The target is ribosomal RNA large subunit methyltransferase H.

Target sequence: MMKITILTVGKLGRMVEAQLALDYASRATASGRALALGPVDILEVEARKPGKAAEAEVLRPHLEGAYVVACDEHGKAWKSRAFADHLARLRDDGNRRVVFLIGGADGLDPSILAAANETMAFGVQTWPHALARAMLAEQIYRAATILSGSPYHRD

Starting minibinder: MSRPERLFEEMMEIYGEMEKEGRSEDEAIEDMREILKSLDSSEKEEFLIMILQNPDIIELYWEMMERFN

Backbone model:
């Protein structure tokens, strides 16, 4: 079972963006169970001081022992099926935990990017920051449906 | 009705016509692309929320992203 965590800077409370992200994470957890993918959860962190360096300090403890995918606009853009195949490969490689990192509004500190196992862009455009977690959770859910052959994704 | 909501509903009508007639999704994808280009930041966030709430339209969004980005 490969646990998947969306680790994001910023607490959204009861915003609709947070609810959408939780809903897709829940769907991804359910759909991934037969695939040994998940559970999928969302972990919010918040730095006491502004800036990427302070955010990096609160992110760093959560990365130990995980395969880390840093979300960055200069990372690899994935088509949905290729992303699904990549998640399956990470599982088959024996990773017990994958962490997807979403930085604050200004992105991730270079020290975090350098420490990540890989970088990823979902699309080659910037979303409003509050929606990034929901977009990623939907893509993870979609990946689970692709791997299971569910009709949610249409090639 | 807000501008993003009105434009989303208009796009849904195009998508419904495509489904009814079995036509390609190209018109809906182009319409979505033009809508997103026309929206300011807060309007775009509202429109994207509606996309995320609609599984059929999410597919078109990702297809558009693959095609144009």

All structures and binding effects here are computed predictions that only experiments could confirm.

Round 1 changes the binder's Ile58 to Asn. In the starting design, our first template, this helix 4 residue rests against the target's Glu138. Predicted binding is much weaker, and the binder can no longer be placed on the target with confidence. Although its neighbor is charged, position 58 probably needs a nonpolar side chain, so Ile stays.

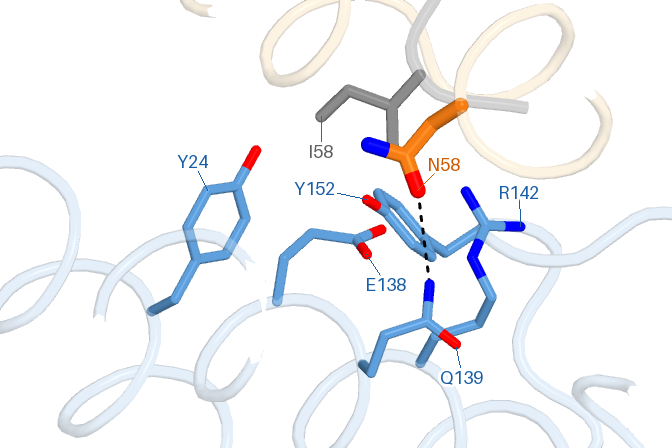
Ile58 to Asn near target Glu138, Arg142 and Tyr152, with the old side chain in gray, the new one in orange and target residues in blue. In every panel, a dashed line is a polar contact in that particular model; the discussion ignores those that don't recur across predictions.

Round 2 changes Asn69 to Ala at the binder's C-terminal end, which has no lasting contact with the target. The substitution is predicted to be advantageous, and this design becomes the template. Ala69 makes no lasting contact either, and binder Glu59 loses a hydrogen bond to target His153, so the contacts do not explain the gain.

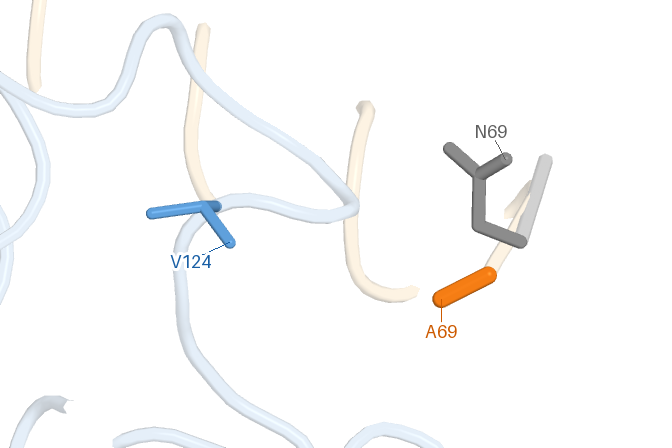
Asn69 to Ala, shown with target Val124.

Round 3 combines Met18 to Leu, Glu45 to Asp, Ile58 to Leu and Glu66 to Pro. Met18, in helix 1, has no regular partner on the target, while Glu45, in helix 3, lies against target Pro128 and Leu131, close to the like-charged Glu17. Ile58 touches target Glu138, and Glu66, also in helix 4, meets target Lys79 and hydrogen bonds to the backbone of Ser80.

The set is predicted to be very damaging and is dropped. The binder shifts, Asp45 only grazes its neighbors, Leu58 adds target Met135, and Pro66 touches target Ala77 instead. A shorter reach at 45 or a helix-disrupting proline could be responsible, but the effects cannot be separated.

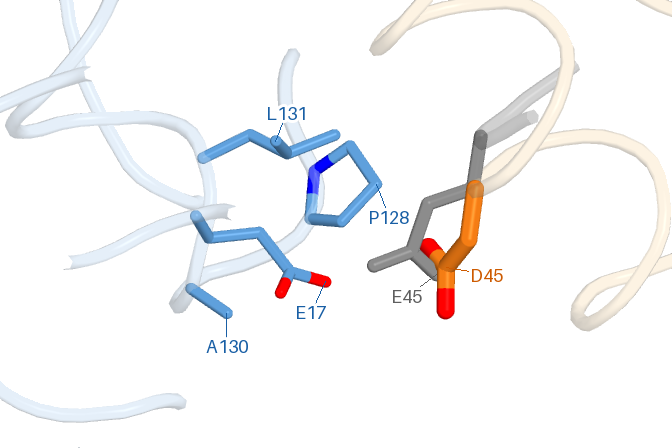
Glu45 to Asp among target Glu17, Pro128, Ala130 and Leu131.

In round 4 the substitution is Leu48 to Val, at a helix 3 position that lies against target Leu131 and Met135. Predicted binding is weaker, and the template stands. Val48 touches target Trp127 and Leu131 but misses Met135, while the binder's Ile49 and Leu52 lose hold of target Leu131 and Leu20, respectively. Valine is probably too short to cover this hydrophobic patch.

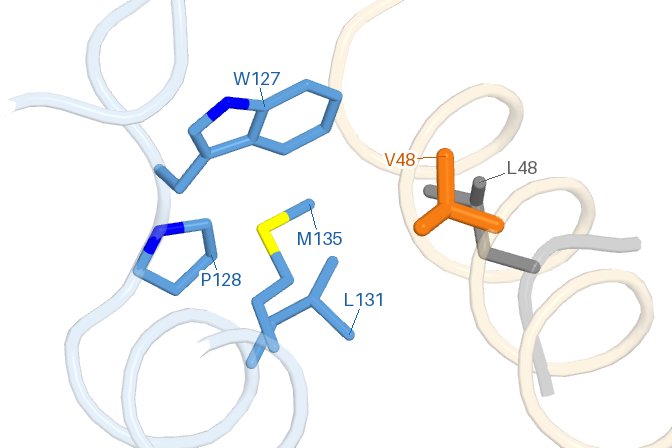
Leu48 to Val beside target Trp127, Pro128, Leu131 and Met135.

Round 5 brings Leu52 to His, Gln53 to Gly, Ile58 to Lys and Glu66 to Tyr. In helix 3, Leu52 nestles among target Leu20, Ala134, Met135 and Glu138, with a backbone hydrogen bond to Tyr24, and Gln53 brushes target Val16 and Leu20. Ile58 meets target Glu138, and Glu66 meets target Lys79 and Ser80.

Predicted binding is far weaker, with no reliable bound structure, and the variant is set aside. Polar groups at the hydrophobic positions 52 and 58 are plausible causes, though glycine may also loosen the helix.

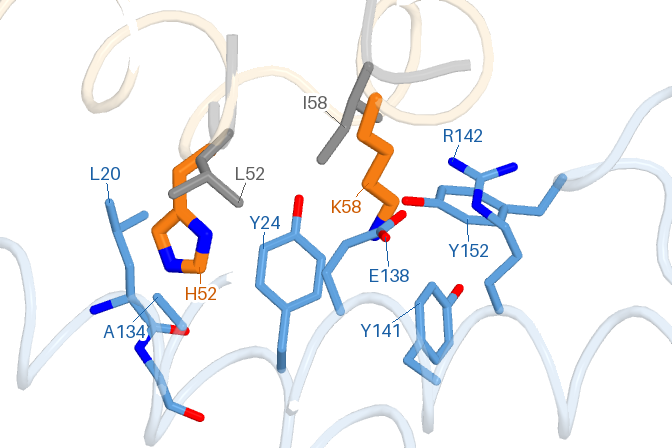
Leu52 to His and Ile58 to Lys, overlaid on the template's pose, with target Leu20, Tyr24, Ala134 and Glu138.

Round 6 changes Glu19 to Arg in helix 1, where the glutamate forms a salt bridge with target Arg154. This is predicted to be damaging, so Glu19 remains. The new arginine puts a positive charge close to that of target Arg154, which likely turns an attraction into a repulsion.

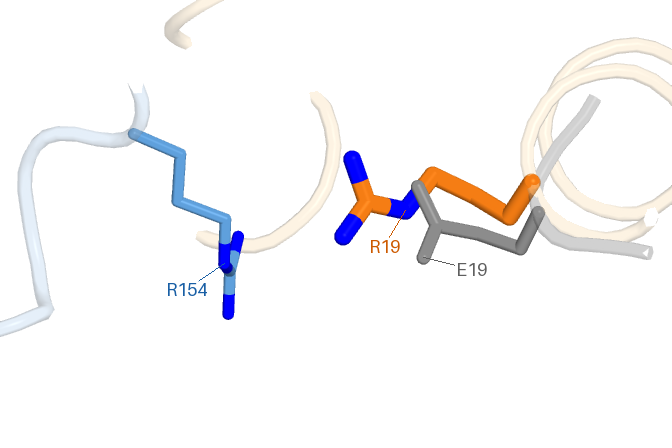
Glu19 to Arg, shown with target Arg154.

Round 7 tries Leu48 to Phe, Ile58 to Met, Tyr61 to Phe and Glu66 to Arg. In the template, Leu48 touches target Leu131 and Met135, Ile58 touches target Glu138, Tyr61 of helix 4 hydrogen bonds to target Trp127, and Glu66 engages target Lys79 and Ser80. Together the substitutions are predicted to be severely damaging, and none is kept.

Both phenylalanines reach target Trp127, Met58 stays on target Glu138, and Arg66 hydrogen bonds to the backbone of target Trp78. However, the hydrogen bonds to target Trp127 and Ser80 disappear, as does the salt bridge from binder Glu59 to target Arg142. These losses may outweigh the new contacts, though no single substitution can be blamed.

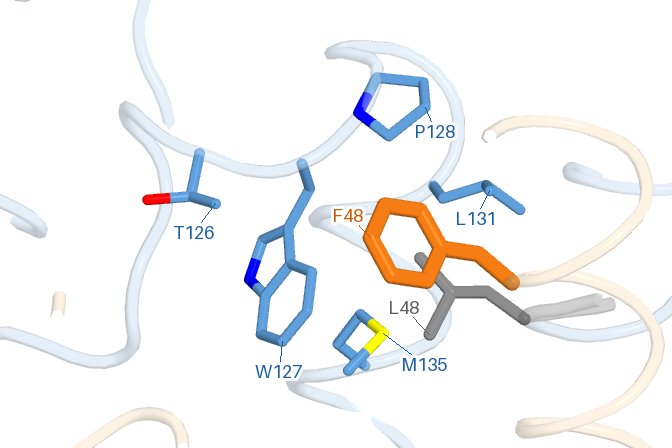
Leu48 to Phe beside target Trp127, Pro128, Leu131 and Met135.

Round 8 combines Ser42 to Lys and Leu48 to Met in helix 3 with Pro55 to Glu and Glu59 to Asn in helix 4. Ser42 has no lasting target contact, Leu48 lies on target Leu131 and Met135, and Pro55 rests on target Tyr152. Glu59 forms a salt bridge with target Arg142, touches His153 and Arg154, and hydrogen bonds to the latter's backbone.

Predicted binding is stronger, and all four enter the template. Lys42 finds no partner, but Met48 adds target Trp127 to its patch, and Glu55 gains a salt bridge to target Arg27 while keeping Tyr152. Asn59 hydrogen bonds to target Arg142 and the Arg154 backbone. Broader packing and the new charge pair may more than offset losses such as binder Tyr61's hydrogen bond to target Trp127, but the credit belongs to the group.

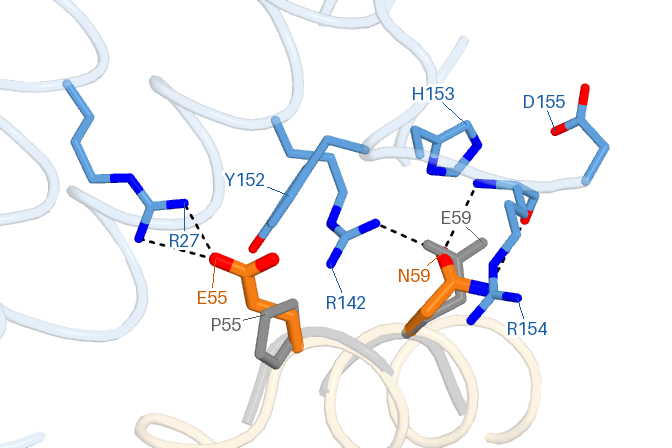
Glu59 to Asn and Pro55 to Glu, with target Arg27, Arg142, Tyr152 and Arg154.

Round 9 changes Asn59 to Tyr, replacing the residue that hydrogen bonds to target Arg142 and the Arg154 backbone. Predicted binding is weaker, and Asn59 is retained. The tyrosine makes its own hydrogen bond to target Arg154, but the earlier bonds vanish, along with a salt bridge from binder Asp56 to that arginine. The ring is probably too bulky for this polar network.

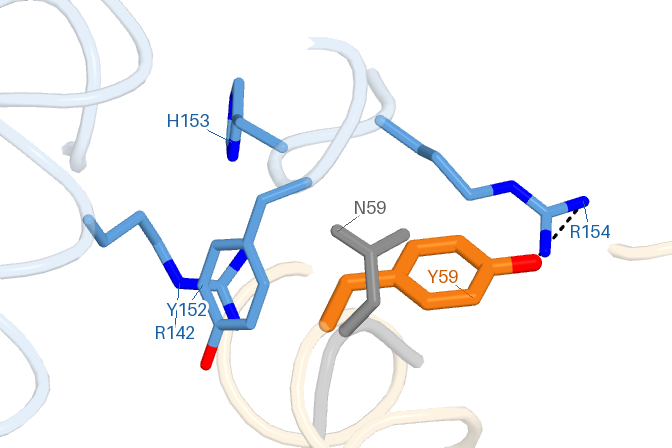
Asn59 to Tyr among target Arg142, Tyr152, His153 and Arg154.

Round 10 changes Ile58 to Asp, at the contact with target Glu138. The substitution is predicted to be highly damaging and is discarded. Asp58 only skims target Arg142 and Tyr152, binder Trp62 loses its hydrogen bond to target Glu138, and binder Asp56 loses its salt bridge. Charge repulsion may contribute, but neutral Asn also fares badly here, so lost nonpolar packing is the likelier common cause.

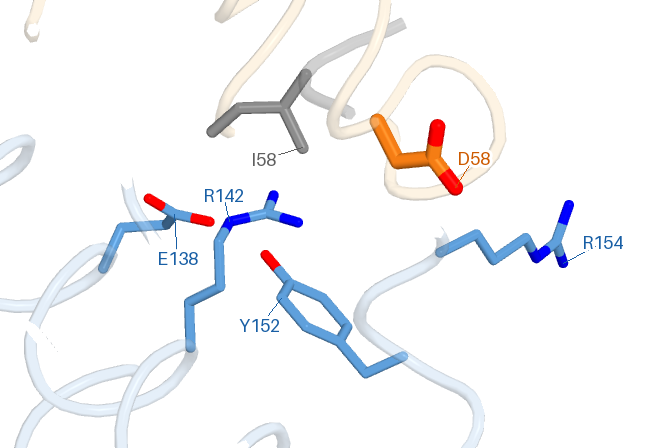
Ile58 to Asp, with target Glu138, Arg142, Tyr152 and Arg154.

Round 11 makes the substitutions Glu45 to Trp, Ile49 to Glu, Asp56 to Glu and Trp62 to Tyr. On helix 3, Glu45 touches target Pro128 and Leu131, and Ile49 touches target Val16 and Glu17. On helix 4, Asp56 pairs with target Arg154, while Trp62 lies against target Met135, Gln139 and Arg142 and hydrogen bonds to Glu138.

Predicted binding is much weaker, leaving the template unchanged. No dependable arrangement of the complex emerges, so explanations are tentative: tyrosine may not fill the tryptophan's space, and Glu49 may repel target Glu17.

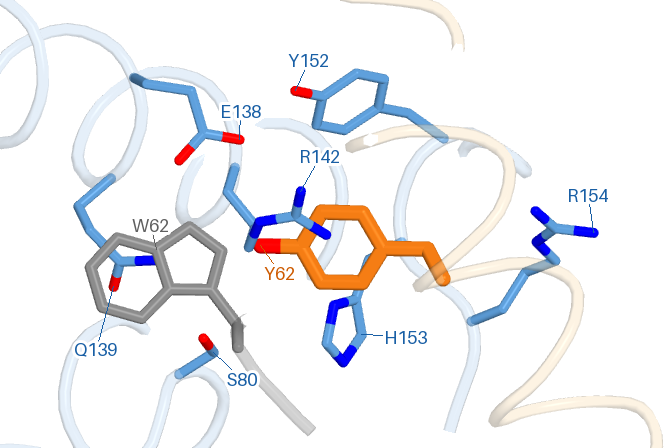
Trp62 to Tyr, overlaid on the template's pose, with target Glu138, Gln139 and Arg142.

Round 12 brings Leu52 to Lys, Glu55 to Tyr, Asn59 to Lys and Tyr61 to Trp. Leu52 sits among target Leu20, Ala134, Met135 and Glu138, and Glu55 engages target Arg27 and Tyr152. Asn59 bonds to target Arg142 and Arg154, while Tyr61 lightly touches target Trp127 and Met135.

This combination is predicted to be very damaging and is not carried forward. The binder's placement becomes uncertain. Possible causes include burying a charge at 52, removing the salt bridge at 55 and putting a lysine beside the target's arginines at 59.

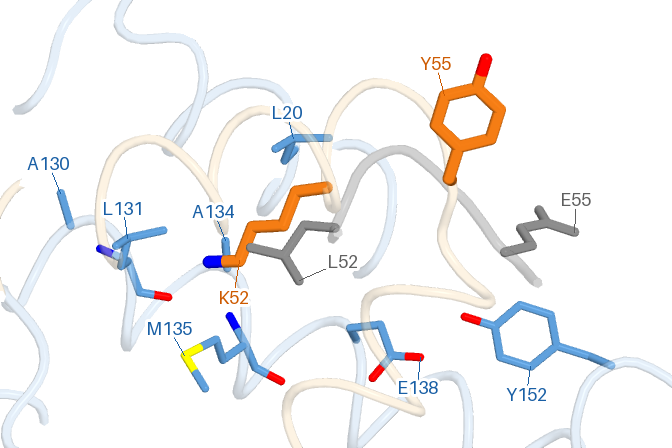
Leu52 to Lys and Glu55 to Tyr, overlaid on the template's pose, with target Leu20, Met135, Glu138 and Tyr152.

Round 13 changes Glu19 to Gln. In the current template, this glutamate only grazes target Arg154. The substitution is predicted to be tolerated, with no clear gain, so the template stays. Gln19 has no lasting target contact, which suggests that the negative charge is dispensable here, even though a positive one is unfavorable in round 6.

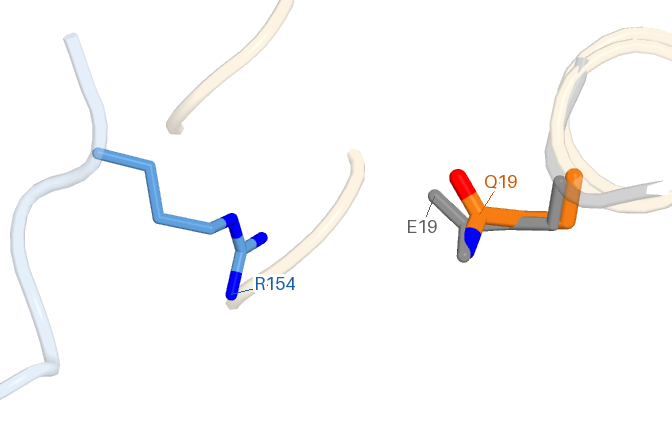
Glu19 to Gln, shown with target Arg154.

In round 14 the substitution is Met48 to Trp, on the patch formed by target Trp127, Leu131 and Met135. Predicted binding is about the same, and Met48 is kept. Trp48 holds those contacts and adds target Pro128, and binder Tyr61 and Trp62 engage target Trp127, but binder Glu45 comes close to the like-charged target Glu17. The patch seems to accept a large ring without rewarding the extra bulk.

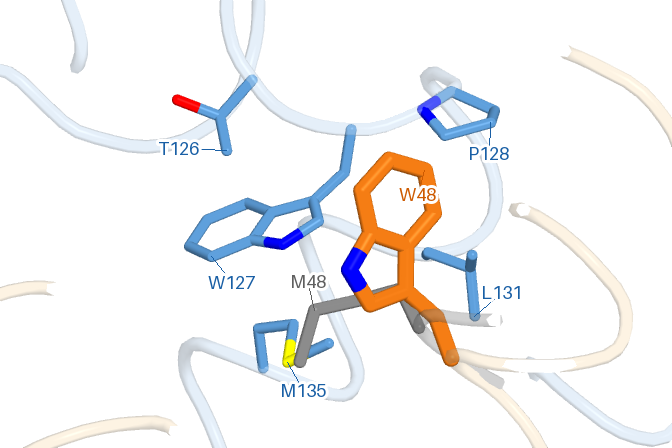
Met48 to Trp beside target Trp127, Pro128, Leu131 and Met135.

Round 15 changes Tyr15 to Asn in helix 1, where the tyrosine hydrogen bonds to target Arg154. Predicted binding is essentially unchanged, and the template keeps Tyr15. The shorter Asn15 has no regular target partner, so that hydrogen bond probably contributes little.

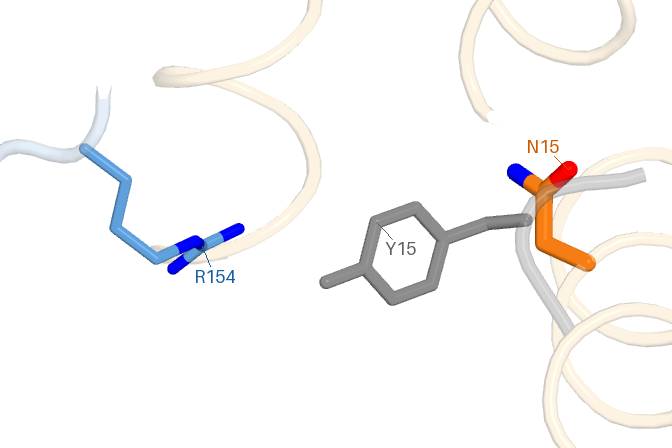
Tyr15 to Asn, shown with target Arg154.

Round 16 tries Glu19 to His, again at the glancing contact with target Arg154. It is predicted to be tolerated but is not adopted. His19 makes no lasting contact, and binder Tyr15 loses its hydrogen bond to the same arginine, another sign that this template depends little on these helix 1 contacts.

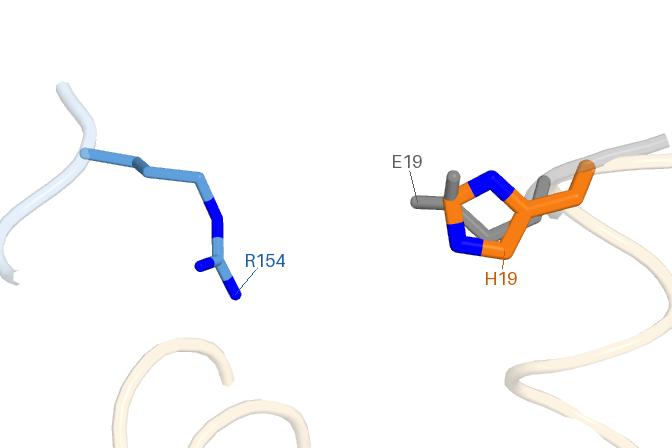
Glu19 to His, shown with target Arg154.

Round 17 changes Glu63 to Tyr in helix 4, where the glutamate sits near another negative charge, target Asp155. Predicted binding is far weaker, and the variant is dropped. Tyr63 leans on that aspartate, while binder Glu45 loses target Leu131 and approaches Glu17. The ring may fit poorly enough to outweigh any relief from repulsion, though the contacts hardly explain so large a loss.

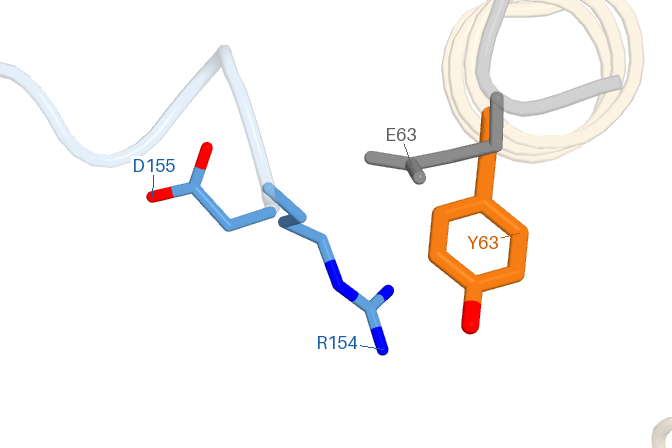
Glu63 to Tyr beside target Arg154 and Asp155.

Round 18 changes Glu63 to Gln, replacing the same acidic neighbor of target Asp155. The substitution is predicted to be advantageous and joins the template. Gln63 hydrogen bonds to the backbone of target Arg154 and Asp155. Glutamine likely suits the site because it keeps glutamate's size, sheds its charge and can donate hydrogen bonds.

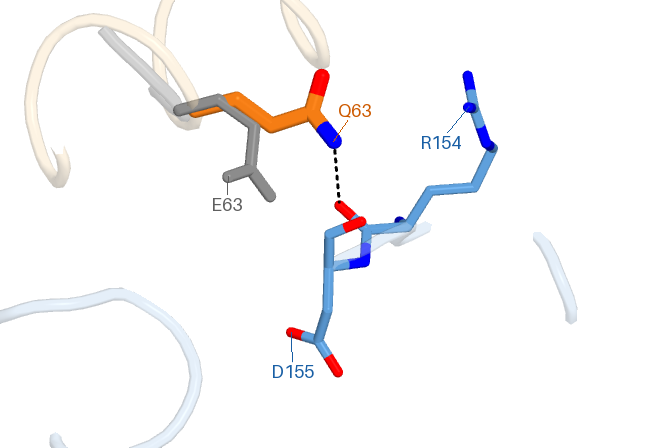
Glu63 to Gln beside target Arg154 and Asp155.

Round 19 changes Gln53 to Arg, at a helix 3 position resting on target Leu20. Predicted binding holds about level, and Gln53 stays. Arg53 only brushes target Val16 and Leu20, while binder Lys44 gains a contact with target Trp127. Either long polar side chain appears acceptable here.

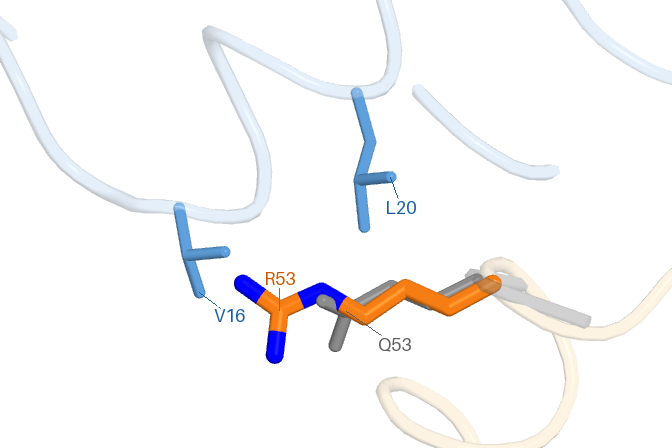
Gln53 to Arg, with target Val16 and Leu20.

The best design is the template from round 18, whose predicted binding is much stronger than the starting design's, with a confidently modelled interface. It carries Ser42 to Lys, Leu48 to Met, Pro55 to Glu, Glu59 to Asn, Glu63 to Gln and Asn69 to Ala.

Final sequence: MSRPERLFEEMMEIYGEMEKEGRSEDEAIEDMREILKSLDSKEKEEFMIMILQNEDIINLYWQMMERFA

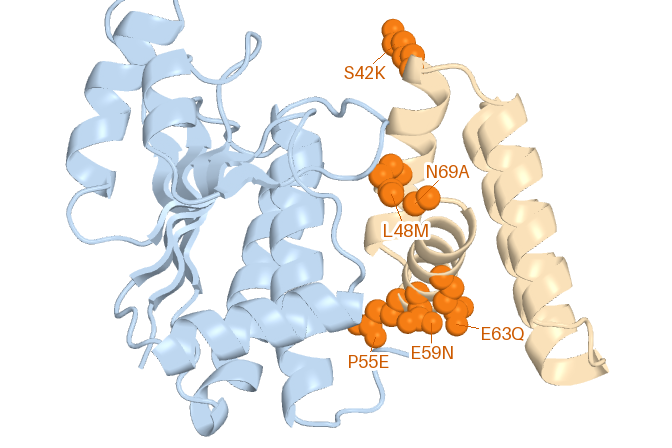
The final complex, with the target in pale blue, the binder in pale orange and side chains that differ from the start as orange spheres.

Against this target, the predictions favor an interface carried by binder helices 3 and 4, with a hydrophobic center. Position 48 suits a nonpolar side chain long enough to reach target Leu131 and Met135: Met and Trp do about equally well, while Val falls short of Leu. Position 58 favors Ile against target Glu138, and both Asn and Asp are very costly there. Leu52 and Trp62, which both meet target Met135 and Glu138, also look worth keeping, as do Glu45 and Ile49, although these are only ever replaced alongside other residues.

Around that center, the predictions favor polar side chains matched in size and charge to their partners. The clearest case is a neutral Gln at 63, bonding to the backbone of target Arg154 and Asp155. Glu55 facing target Arg27 and Asn59 linking target Arg142 and Arg154 belong to a favorable group of substitutions, and Glu66 holds target Lys79 and Ser80. Binder positions 15, 19 and 53 allow some variation.

The modelled results argue against small polar residues at 58, a short side chain at 48, tyrosine at 59 or 63, and a positive charge at 19 beside target Arg154. They reward keeping the hydrophobic center intact and fitting the polar contacts around it.